# Substitutions in a minibinder against a CHAD domain-containing protein

The target was a bacterial CHAD domain-containing protein.

Target sequence: MAKSPWQQVTDRFGSKEALVKELQGLVEKTDLFVKKFSEAKGLERVSNRKLLRLHRIAKEVQERFGSRAKLIDSILEIEKRAKDADYRKRFEKYTLGRLLDLHEAAERRVRRAEKRARPKA

Starting binder sequence: SNLSKKEIEKSIKFGEEFLSDNFYVSKKLTRKFLTSLSEKEFIEFSNLLKKMMDNPEVIDKYAPLVQKLMEEFKKSQ

Computed backbone of the complex, before any changes:
């Protein structure tokens, strides 16, 4: 049977309180989040399911890209629009989760285009 | 009792979301459970859920009880 969000938080972090404190530290000390103040204040009232998602997303961005800005840079590089400042501004408003979705979508578009361009065996 | 039907429905909706998002308890099972309670029990349980939502230490303290209670209720259905 699938563990509940509460059980998952307990098993991985010891308590909801511990996970909230870790996320508050990430919000306060890193450039991963757009609205550091708002996100830190609201975390105590966020459900365990949503906290697990936020933690996974924040850690993935940190580990794979290092920063929110570098994730945006990667998206723009994939789409060959790295020098388009107006286009970049659209991404600077998005949540980390949305940015990861856009990055995956950009990678998928490139993979599909490369398949269509390759000679078939 | 001082609870209106509107206030009761609001508390039931809150319980449905809370138990779904924290414990994977279905909204249907939650409604059955809450409507099975006496007025006194309903008020006490609803107040506990609100405290658990607002205070991480309270959810950490009472989550095992709530999970066990909902599991036992599910078995009785």
């Amino acid at each position: 049977m699938a563990k509940s969000p509460w059980q998952q938080v307990t098993d991985r972090f010891g308590s909801k309180e511990a996970l909230v404190k870790e996320l508050q530290g990430l919000v306060e000390k890193t450039d991963l989040f757009v609205k550091k103040f708002s996100e830190a204040k609201g975390l105590e009232r966020v459900s365990n399911r949503k906290l697990l998602r936020l933690h996974r997303i924040a850690k993935e961005v940190q580990e794979r890209f290092g920063s929110r800005a570098k994730l945006i840079d990667s998206i723009l590089e994939i789409e060959k629009r790295a020098k388009d400042a107006d286009y970049r501004k659209r991404f600077e408003k998005y949540t980390l989760g949305r940015l990861l979705d856009l990055h995956e979508a950009a990678e998928r578009r490139v993979r599909r285009a490369e398949k269509r361009a390759r000679p078939k065996a | 009792s001082n609870l209106s039907k509107k206030e009761i429905e609001k508390s039931i909706k809150f319980g449905e979301e809370f138990l779904s998002d924290n414990f994977y308890v279905s909204k249907k099972l939650t409604r059955k459970f809450l409507t099975s309670l006496s007025e006194k029990e309903f008020i006490e349980f609803s107040n506990l859920l609100k405290k658990m939502m607002d205070n991480p230490e309270v959810i950490d303290k009472y989550a095992p009880l709530v999970q066990k209670l909902m599991e036992e209720f599910k078995k009785s259905q």

Every structure and outcome here was a computed prediction, not a laboratory measurement.

## p.Met53Leu

The first step, p.Met53Leu in the binder's third helix, was predicted to diminish binding. Methionine had only grazed target Lys16, Glu44 and Arg45, yet with leucine the binder could not be placed reliably. Such faint contacts did not explain the loss. The starting design remained the parent sequence, the best so far and the basis for the next comparison.

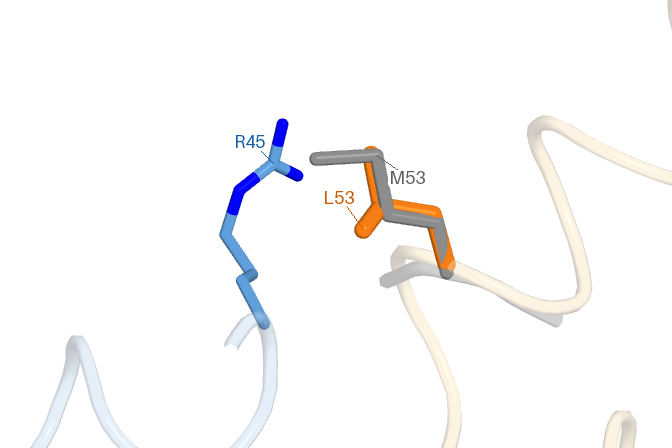
Binder p.Met53Leu near target Arg45, with the old side chain gray, the new one orange and the target blue. Each close-up shows one of several predicted models, with close polar atoms joined by dashes; the text counts only contacts that most of the models share.

## p.Phe23Trp

In the first helix, p.Phe23Trp was predicted to be severely damaging. Phenylalanine had rested against target Trp6, whereas the variant had no dependable docking arrangement. Perhaps the larger indole did not fit there, and the parent sequence kept phenylalanine.

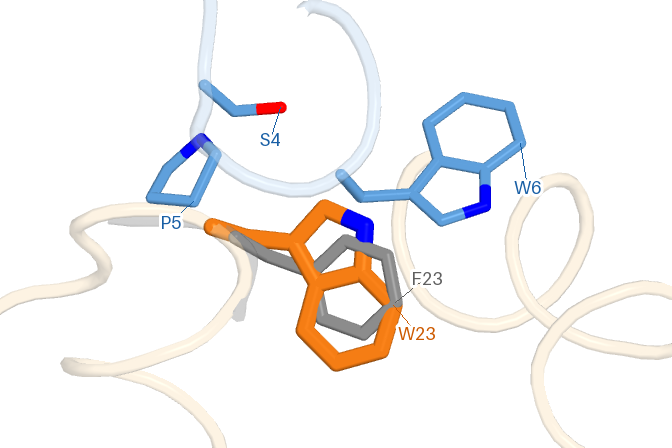
Binder p.Phe23Trp beside target Ser4, Pro5 and Trp6.

## p.Glu57Lys

A charge reversal in the fourth helix, p.Glu57Lys, was predicted to boost binding greatly. Glutamate had lacked a consistent partner, but lysine lay against target Glu17, and binder Met53 settled onto target Arg45. A positive charge probably suited this acidic neighbor better, although no salt bridge appeared. This variant became the parent sequence.

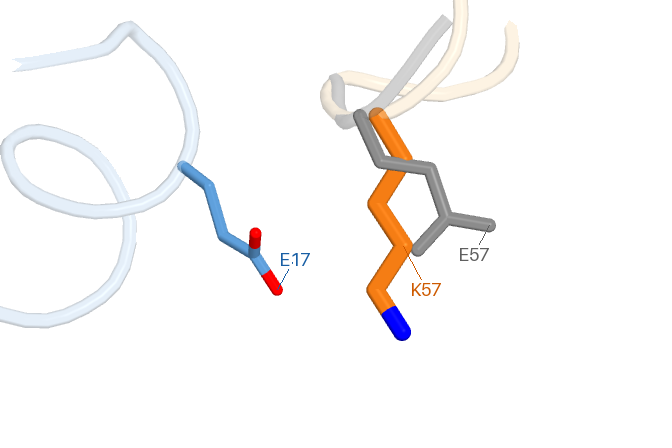
Binder p.Glu57Lys beside target Glu17.

## p.Asn22Ser/p.Pro56Gln

The pair p.Asn22Ser/p.Pro56Gln was predicted to diminish binding sharply and was dropped. In the binder's first helix, Asn22 had touched target Ser47 and hydrogen-bonded to Trp6 and Asn48. In its fourth, Pro56 had leaned on target Lys16, Glu17 and Glu44. With both changed, no trustworthy complex emerged, and neither substitution could be blamed alone.

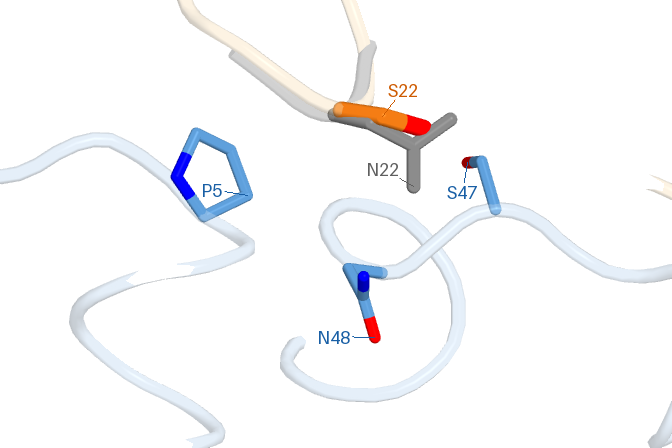
Binder p.Asn22Ser overlaid on the parent pose, with target Pro5, Ser47 and Asn48.

## p.Asp21Lys/p.Gln67Val

Next, p.Asp21Lys/p.Gln67Val was predicted to be highly damaging. Binder Asp21, in the first helix, had hydrogen-bonded to target Ser47 and held Arg49 through a salt bridge and a backbone hydrogen bond. Binder Gln67, in the fourth, had touched target Trp6. The variant's placement was uncertain, plausibly because lysine repelled the arginine, though valine may have contributed. Neither was kept.

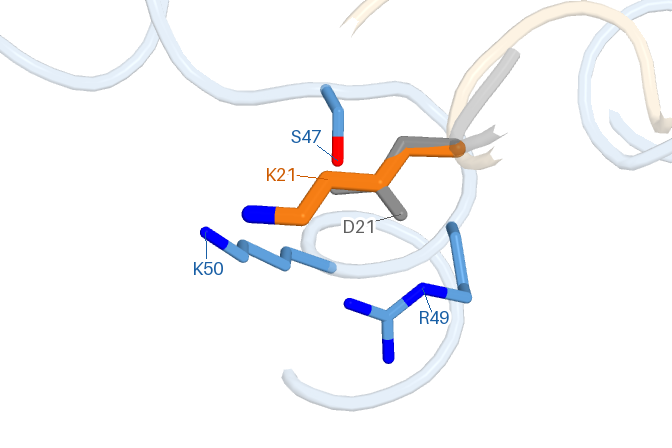
Binder p.Asp21Lys overlaid on the parent pose, with target Ser47, Arg49 and Lys50.

## p.Tyr24Gly/p.Gln67Ser

Trimming two side chains with p.Tyr24Gly/p.Gln67Ser was predicted to be advantageous. The binder's loop tyrosine had covered target Lys3, Ser4 and Pro5, while glycine only brushed Ser4, Pro5 and Arg49. Serine preserved the contact with target Trp6.

The backbone of binder Ser20 gained a hydrogen bond to target Arg49. In exchange, binder Asp21 and Asn22 each lost one, to target Ser47 and Asn48 respectively, and binder Met53 eased off target Arg45. Glycine's flexibility may have let the neighboring backbone adjust, but its effect was not isolated. Both substitutions entered the parent sequence.

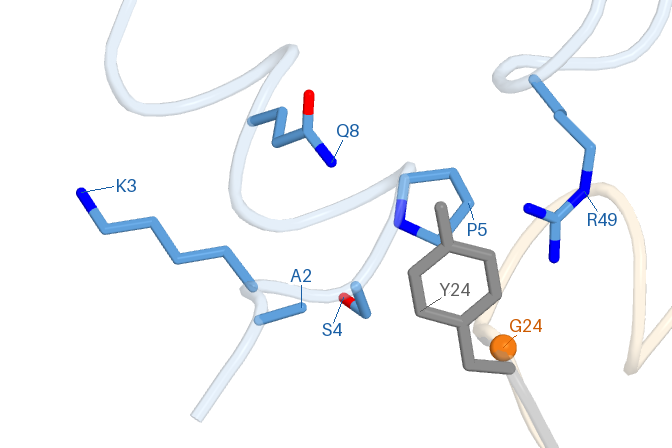
Binder p.Tyr24Gly with target Lys3, Ser4, Pro5, Arg49 and their neighbors.

## p.Ser20Tyr/p.Phe23Tyr

Two tyrosines in the first helix, p.Ser20Tyr/p.Phe23Tyr, were predicted to diminish binding greatly. Binder Ser20 had bonded through its backbone to target Arg49, and binder Phe23 had met target Trp6. The variant lacked a credible pose and was set aside. Extra bulk at either position, or a poorly accommodated hydroxyl, could have been responsible.

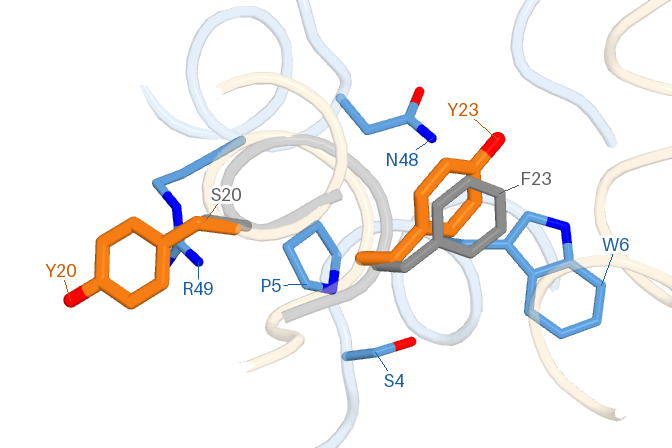
Binder p.Ser20Tyr/p.Phe23Tyr overlaid on the parent pose, near target Trp6, Asn48 and Arg49.

## p.Asp60Glu

Adding one methylene in the fourth helix, p.Asp60Glu, was predicted to be very damaging. Aspartate had nestled against target Ser15 and Lys16 and hydrogen-bonded to the backbone of Lys16 and Glu17, despite the latter's negative charge. Glutamate retained only the Ser15 contact, while binder Pro56 and Lys57 lost target Lys16 and Glu17, respectively.

Backbone amides at the start of a helix welcome a well-placed carboxylate, and aspartate apparently had the length to cap this target helix. It stayed.

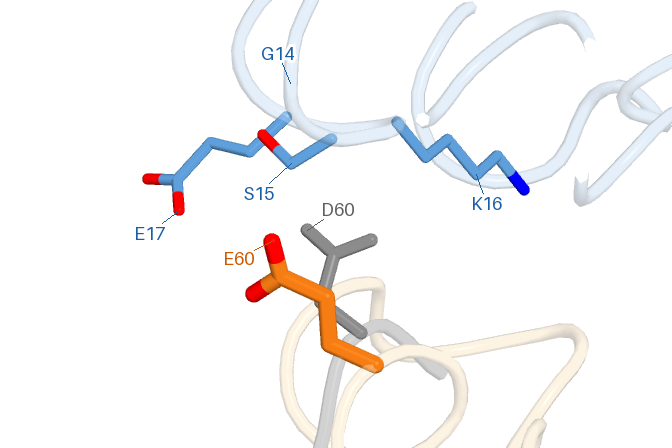
Binder p.Asp60Glu with target Gly14, Ser15, Lys16 and Glu17.

## p.Met53Arg/p.Ile59Phe

Together, p.Met53Arg/p.Ile59Phe were predicted to boost binding. In the binder's fourth helix, isoleucine had reached only target Lys16, whereas phenylalanine spanned Trp6, Lys16 and Asn48. Arginine replaced methionine's faint contacts with a positive charge near target Arg45, ordinarily an unfavorable pairing. Binder Asp21 also slipped off target Ser47, and binder Pro56 off target Lys16.

The ring's wider reach seemed the likelier benefit, although this step could not separate the substitutions. Both were carried forward.

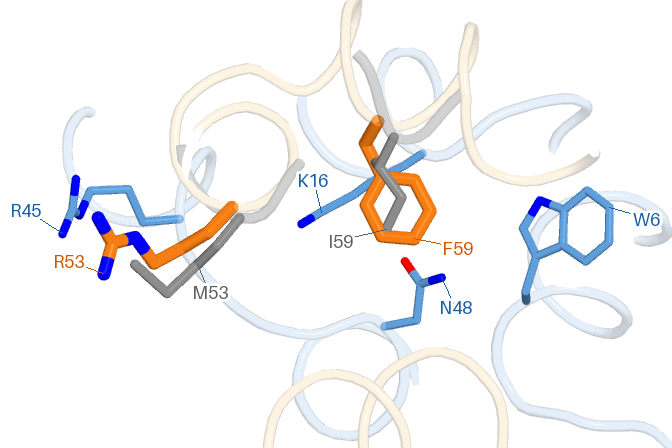
Binder p.Met53Arg/p.Ile59Phe with target Trp6, Lys16, Arg45 and Asn48.

## p.Lys57Arg/p.Asp60Glu

The charge-preserving pair p.Lys57Arg/p.Asp60Glu was predicted to be strongly damaging. Arginine gave up lysine's contact with target Glu17 and found no stable replacement. Glutamate still touched target Ser15 and bonded to the Lys16 backbone, but no longer to that of Glu17. Binder Asp21 regained target Ser47, while binder Phe59 lost target Lys16 and Asn48. Because glutamate had already done harm alone, arginine's share was unclear. The parent sequence stood.

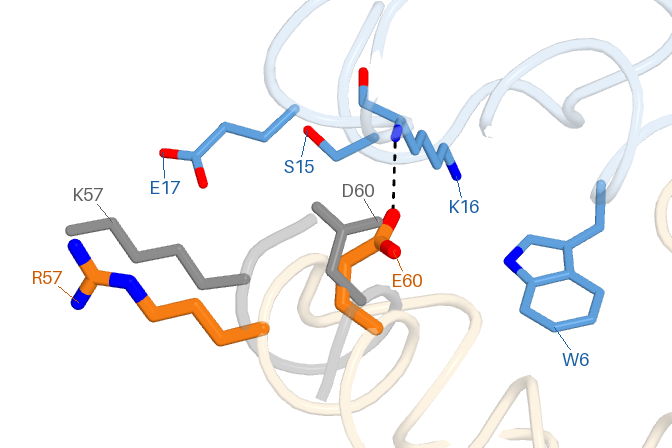
Binder p.Lys57Arg/p.Asp60Glu with target Trp6, Ser15, Lys16 and Glu17.

## p.Asp21Glu/p.Asn22Trp

Back in the first helix, p.Asp21Glu/p.Asn22Trp was predicted to diminish binding steeply and was discarded. Aspartate had paired with target Arg49, and asparagine had linked target Trp6, Ser47 and Asn48. No reliable arrangement replaced that network. Tryptophan may have crowded it, or the longer acid may have shifted the salt bridge.

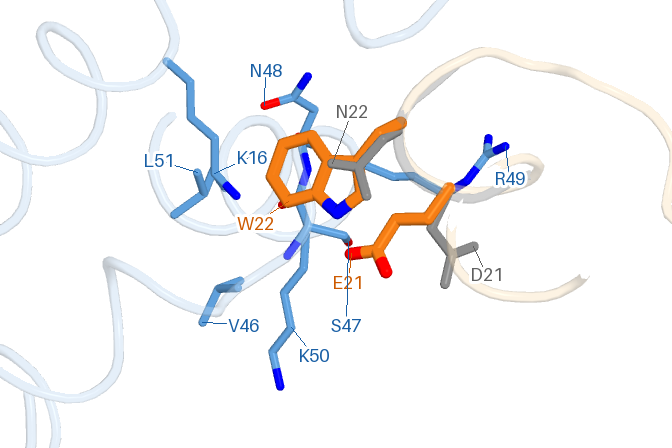
Binder p.Asp21Glu/p.Asn22Trp overlaid on the parent pose, near target Ser47, Asn48 and Arg49.

## p.Asp21Lys/p.Pro56Glu

The combination p.Asp21Lys/p.Pro56Glu was predicted to be severely damaging. It removed both the acid facing target Arg49 and the proline resting on target Glu17 and Glu44, leaving the docking unresolved. Each new side chain would have faced its own kind of charge, so repulsion was plausible at either site. Neither was retained.

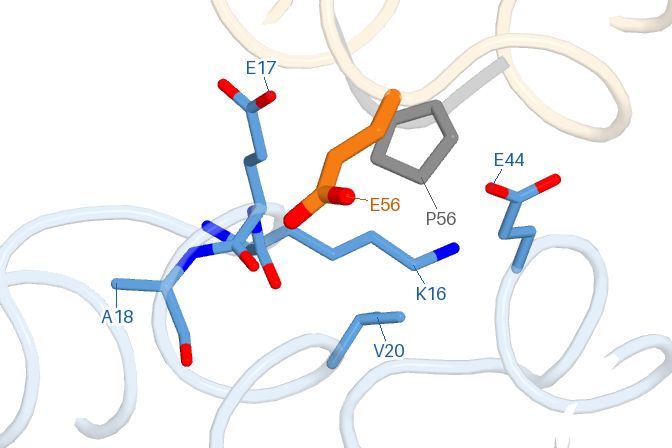
Binder p.Pro56Glu overlaid on the parent pose, near target Lys16, Glu17 and Glu44.

## p.Ser67Ala

Removing a hydroxyl with p.Ser67Ala was predicted to be tolerated, with essentially no change. Alanine sat against target Trp6 as serine had, suggesting that the hydroxyl contributed little. With nothing gained, the parent sequence kept serine.

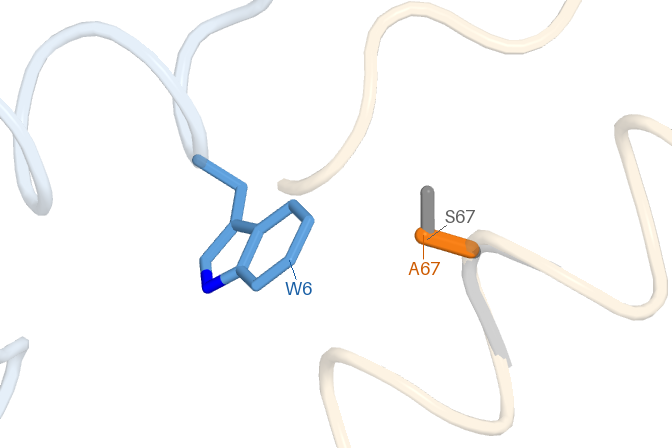
Binder p.Ser67Ala beside target Trp6.

## p.Asp21Gln/p.Asp60Asn

Replacing two acids with amides, p.Asp21Gln/p.Asp60Asn, was predicted to diminish binding greatly. The variant could not be positioned with confidence and was dropped. Glutamine could not reproduce the salt bridge to target Arg49, and asparagine was probably a weaker partner for the backbone of target Lys16 and Glu17. Either loss might have sufficed.

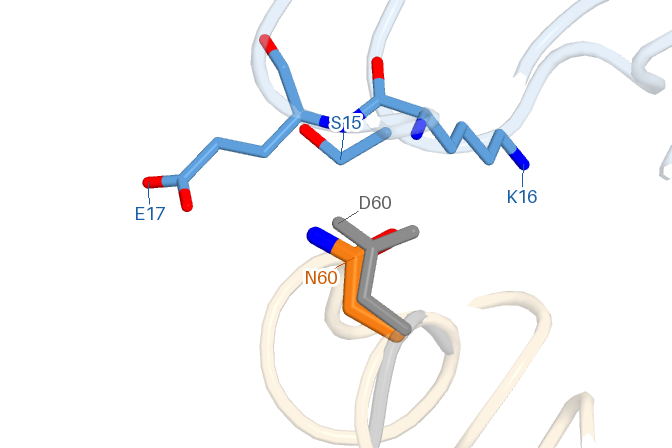
Binder p.Asp60Asn overlaid on the parent pose, with target Ser15, Lys16 and Glu17.

## p.Asn22Trp/p.Pro64Met

The step p.Asn22Trp/p.Pro64Met was predicted to be highly damaging. Binder Asn22 had fitted against target Ser47 and Asn48, and binder Pro64, in the fourth helix, against target Trp6. No convincing complex remained, and the parent sequence was unchanged. Crowding by tryptophan was again a possible cause, though it was never tested alone.

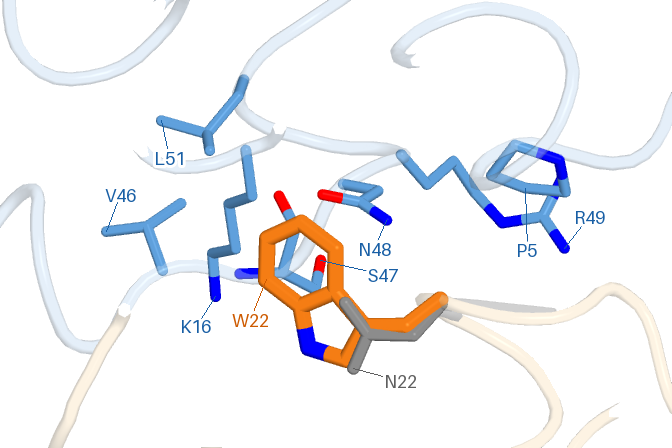
Binder p.Asn22Trp overlaid on the parent pose, near target Pro5, Ser47 and Asn48.

## p.Phe23Leu/p.Ser67Glu

The substitutions p.Phe23Leu/p.Ser67Glu were predicted to be tolerated, about level with the parent sequence, and were not adopted. Leucine maintained phenylalanine's contact with target Trp6, while glutamate only skimmed Ser4, Trp6 and Gln7. Binder Pro64 lost target Trp6, but binder Pro56 regained target Lys16, and the backbone of binder Asn22 added a hydrogen bond to target Asn48. These shifts may have balanced out, and an aromatic ring seemed dispensable at binder position 23.

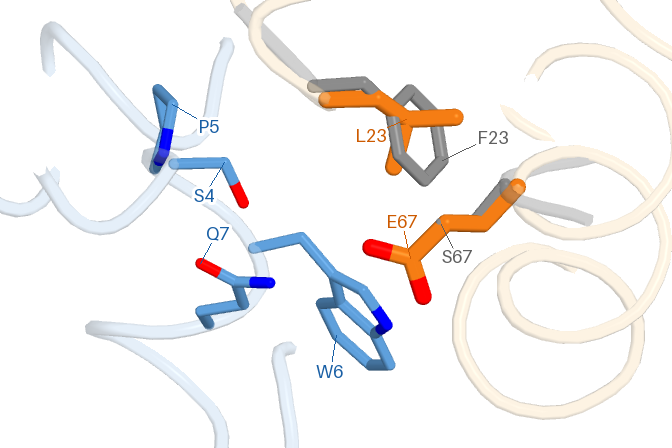
Binder p.Phe23Leu/p.Ser67Glu with target Ser4, Pro5, Trp6 and Gln7.

## p.Asp60Glu alongside binder Arg53 and Phe59

On the current parent sequence, p.Asp60Glu alone was again predicted to be very damaging. Glutamate touched only target Ser15, forfeiting both hydrogen bonds to the backbone. Binder Pro56 and Lys57 lost target Glu17, and binder Phe59 lost target Asn48. The longer acid seemed to unseat its neighbors, and aspartate was retained.

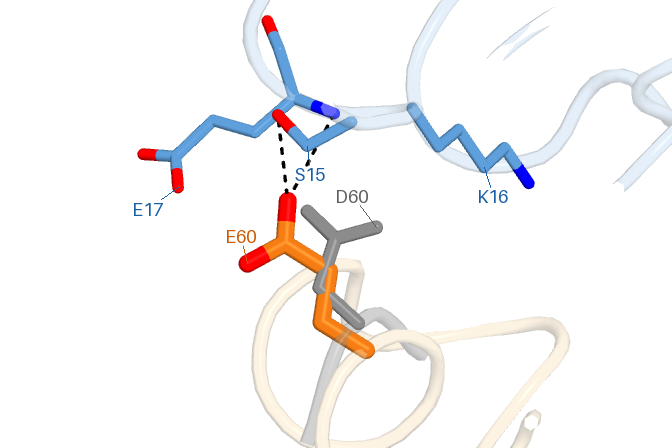
Binder p.Asp60Glu with target Ser15, Lys16 and Glu17.

## p.Arg53Met/p.Asp54Glu

In the third helix, p.Arg53Met/p.Asp54Glu was predicted to leave binding about unchanged. Methionine removed the positive charge near target Arg45 and lightly touched it and Glu44. Glutamate preserved aspartate's salt bridge to that arginine and also lay against it. This suggested that binder Phe59 mattered more than Arg53 in their joint gain, though the new acid could have masked a loss. The parent sequence stayed.

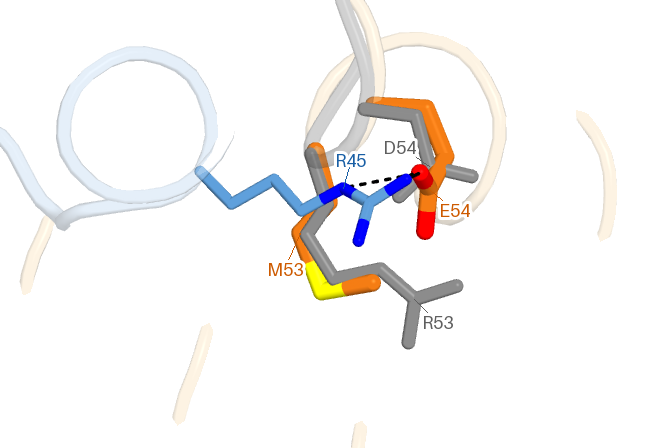
Binder p.Arg53Met/p.Asp54Glu beside target Arg45.

## p.Tyr24Gly/p.Met53Arg/p.Glu57Lys/p.Ile59Phe/p.Gln67Ser

The best design carried these five substitutions. Together they were predicted to boost binding greatly over the start, with a confidently modelled interface.

Final binder sequence: SNLSKKEIEKSIKFGEEFLSDNFGVSKKLTRKFLTSLSEKEFIEFSNLLKKMRDNPKVFDKYAPLVSKLMEEFKKSQ

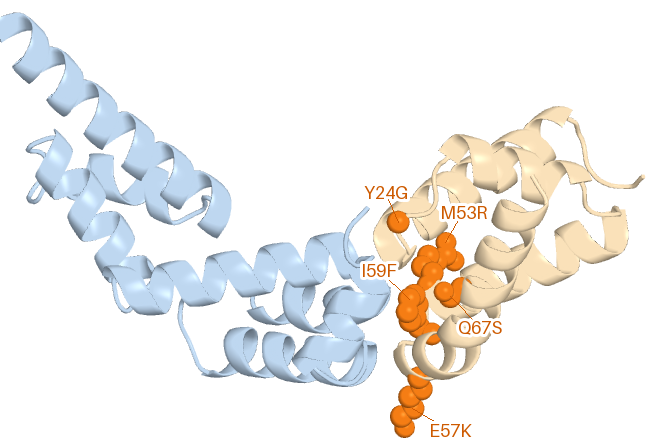
The whole final complex, with the target pale blue, the binder pale orange and side chains differing from the start as orange spheres.

So what did this target want? The predictions favored aspartate at binder position 60, facing the backbone of target Lys16 and Glu17. They also favored keeping binder Asp21 and Asn22 along target Ser47 to Arg49, and binder Pro56 against target Glu17 and Glu44, although those three were changed only in pairs. Complementary charges suited the site: binder Lys57 by target Glu17, and either acid at binder position 54 by target Arg45.

Around target Trp6, the preferred binders offered phenylalanine or leucine at 23, phenylalanine at 59, and compact Ala63 and Pro64. Binder position 67 was fairly permissive, and position 24 needed no large side chain. The predictions argued against glutamate at binder position 60, tryptophan at 23, leucine at 53 and glutamate at 57, and, less directly, against losing the acid at 21 or adding bulk at 20 or 22.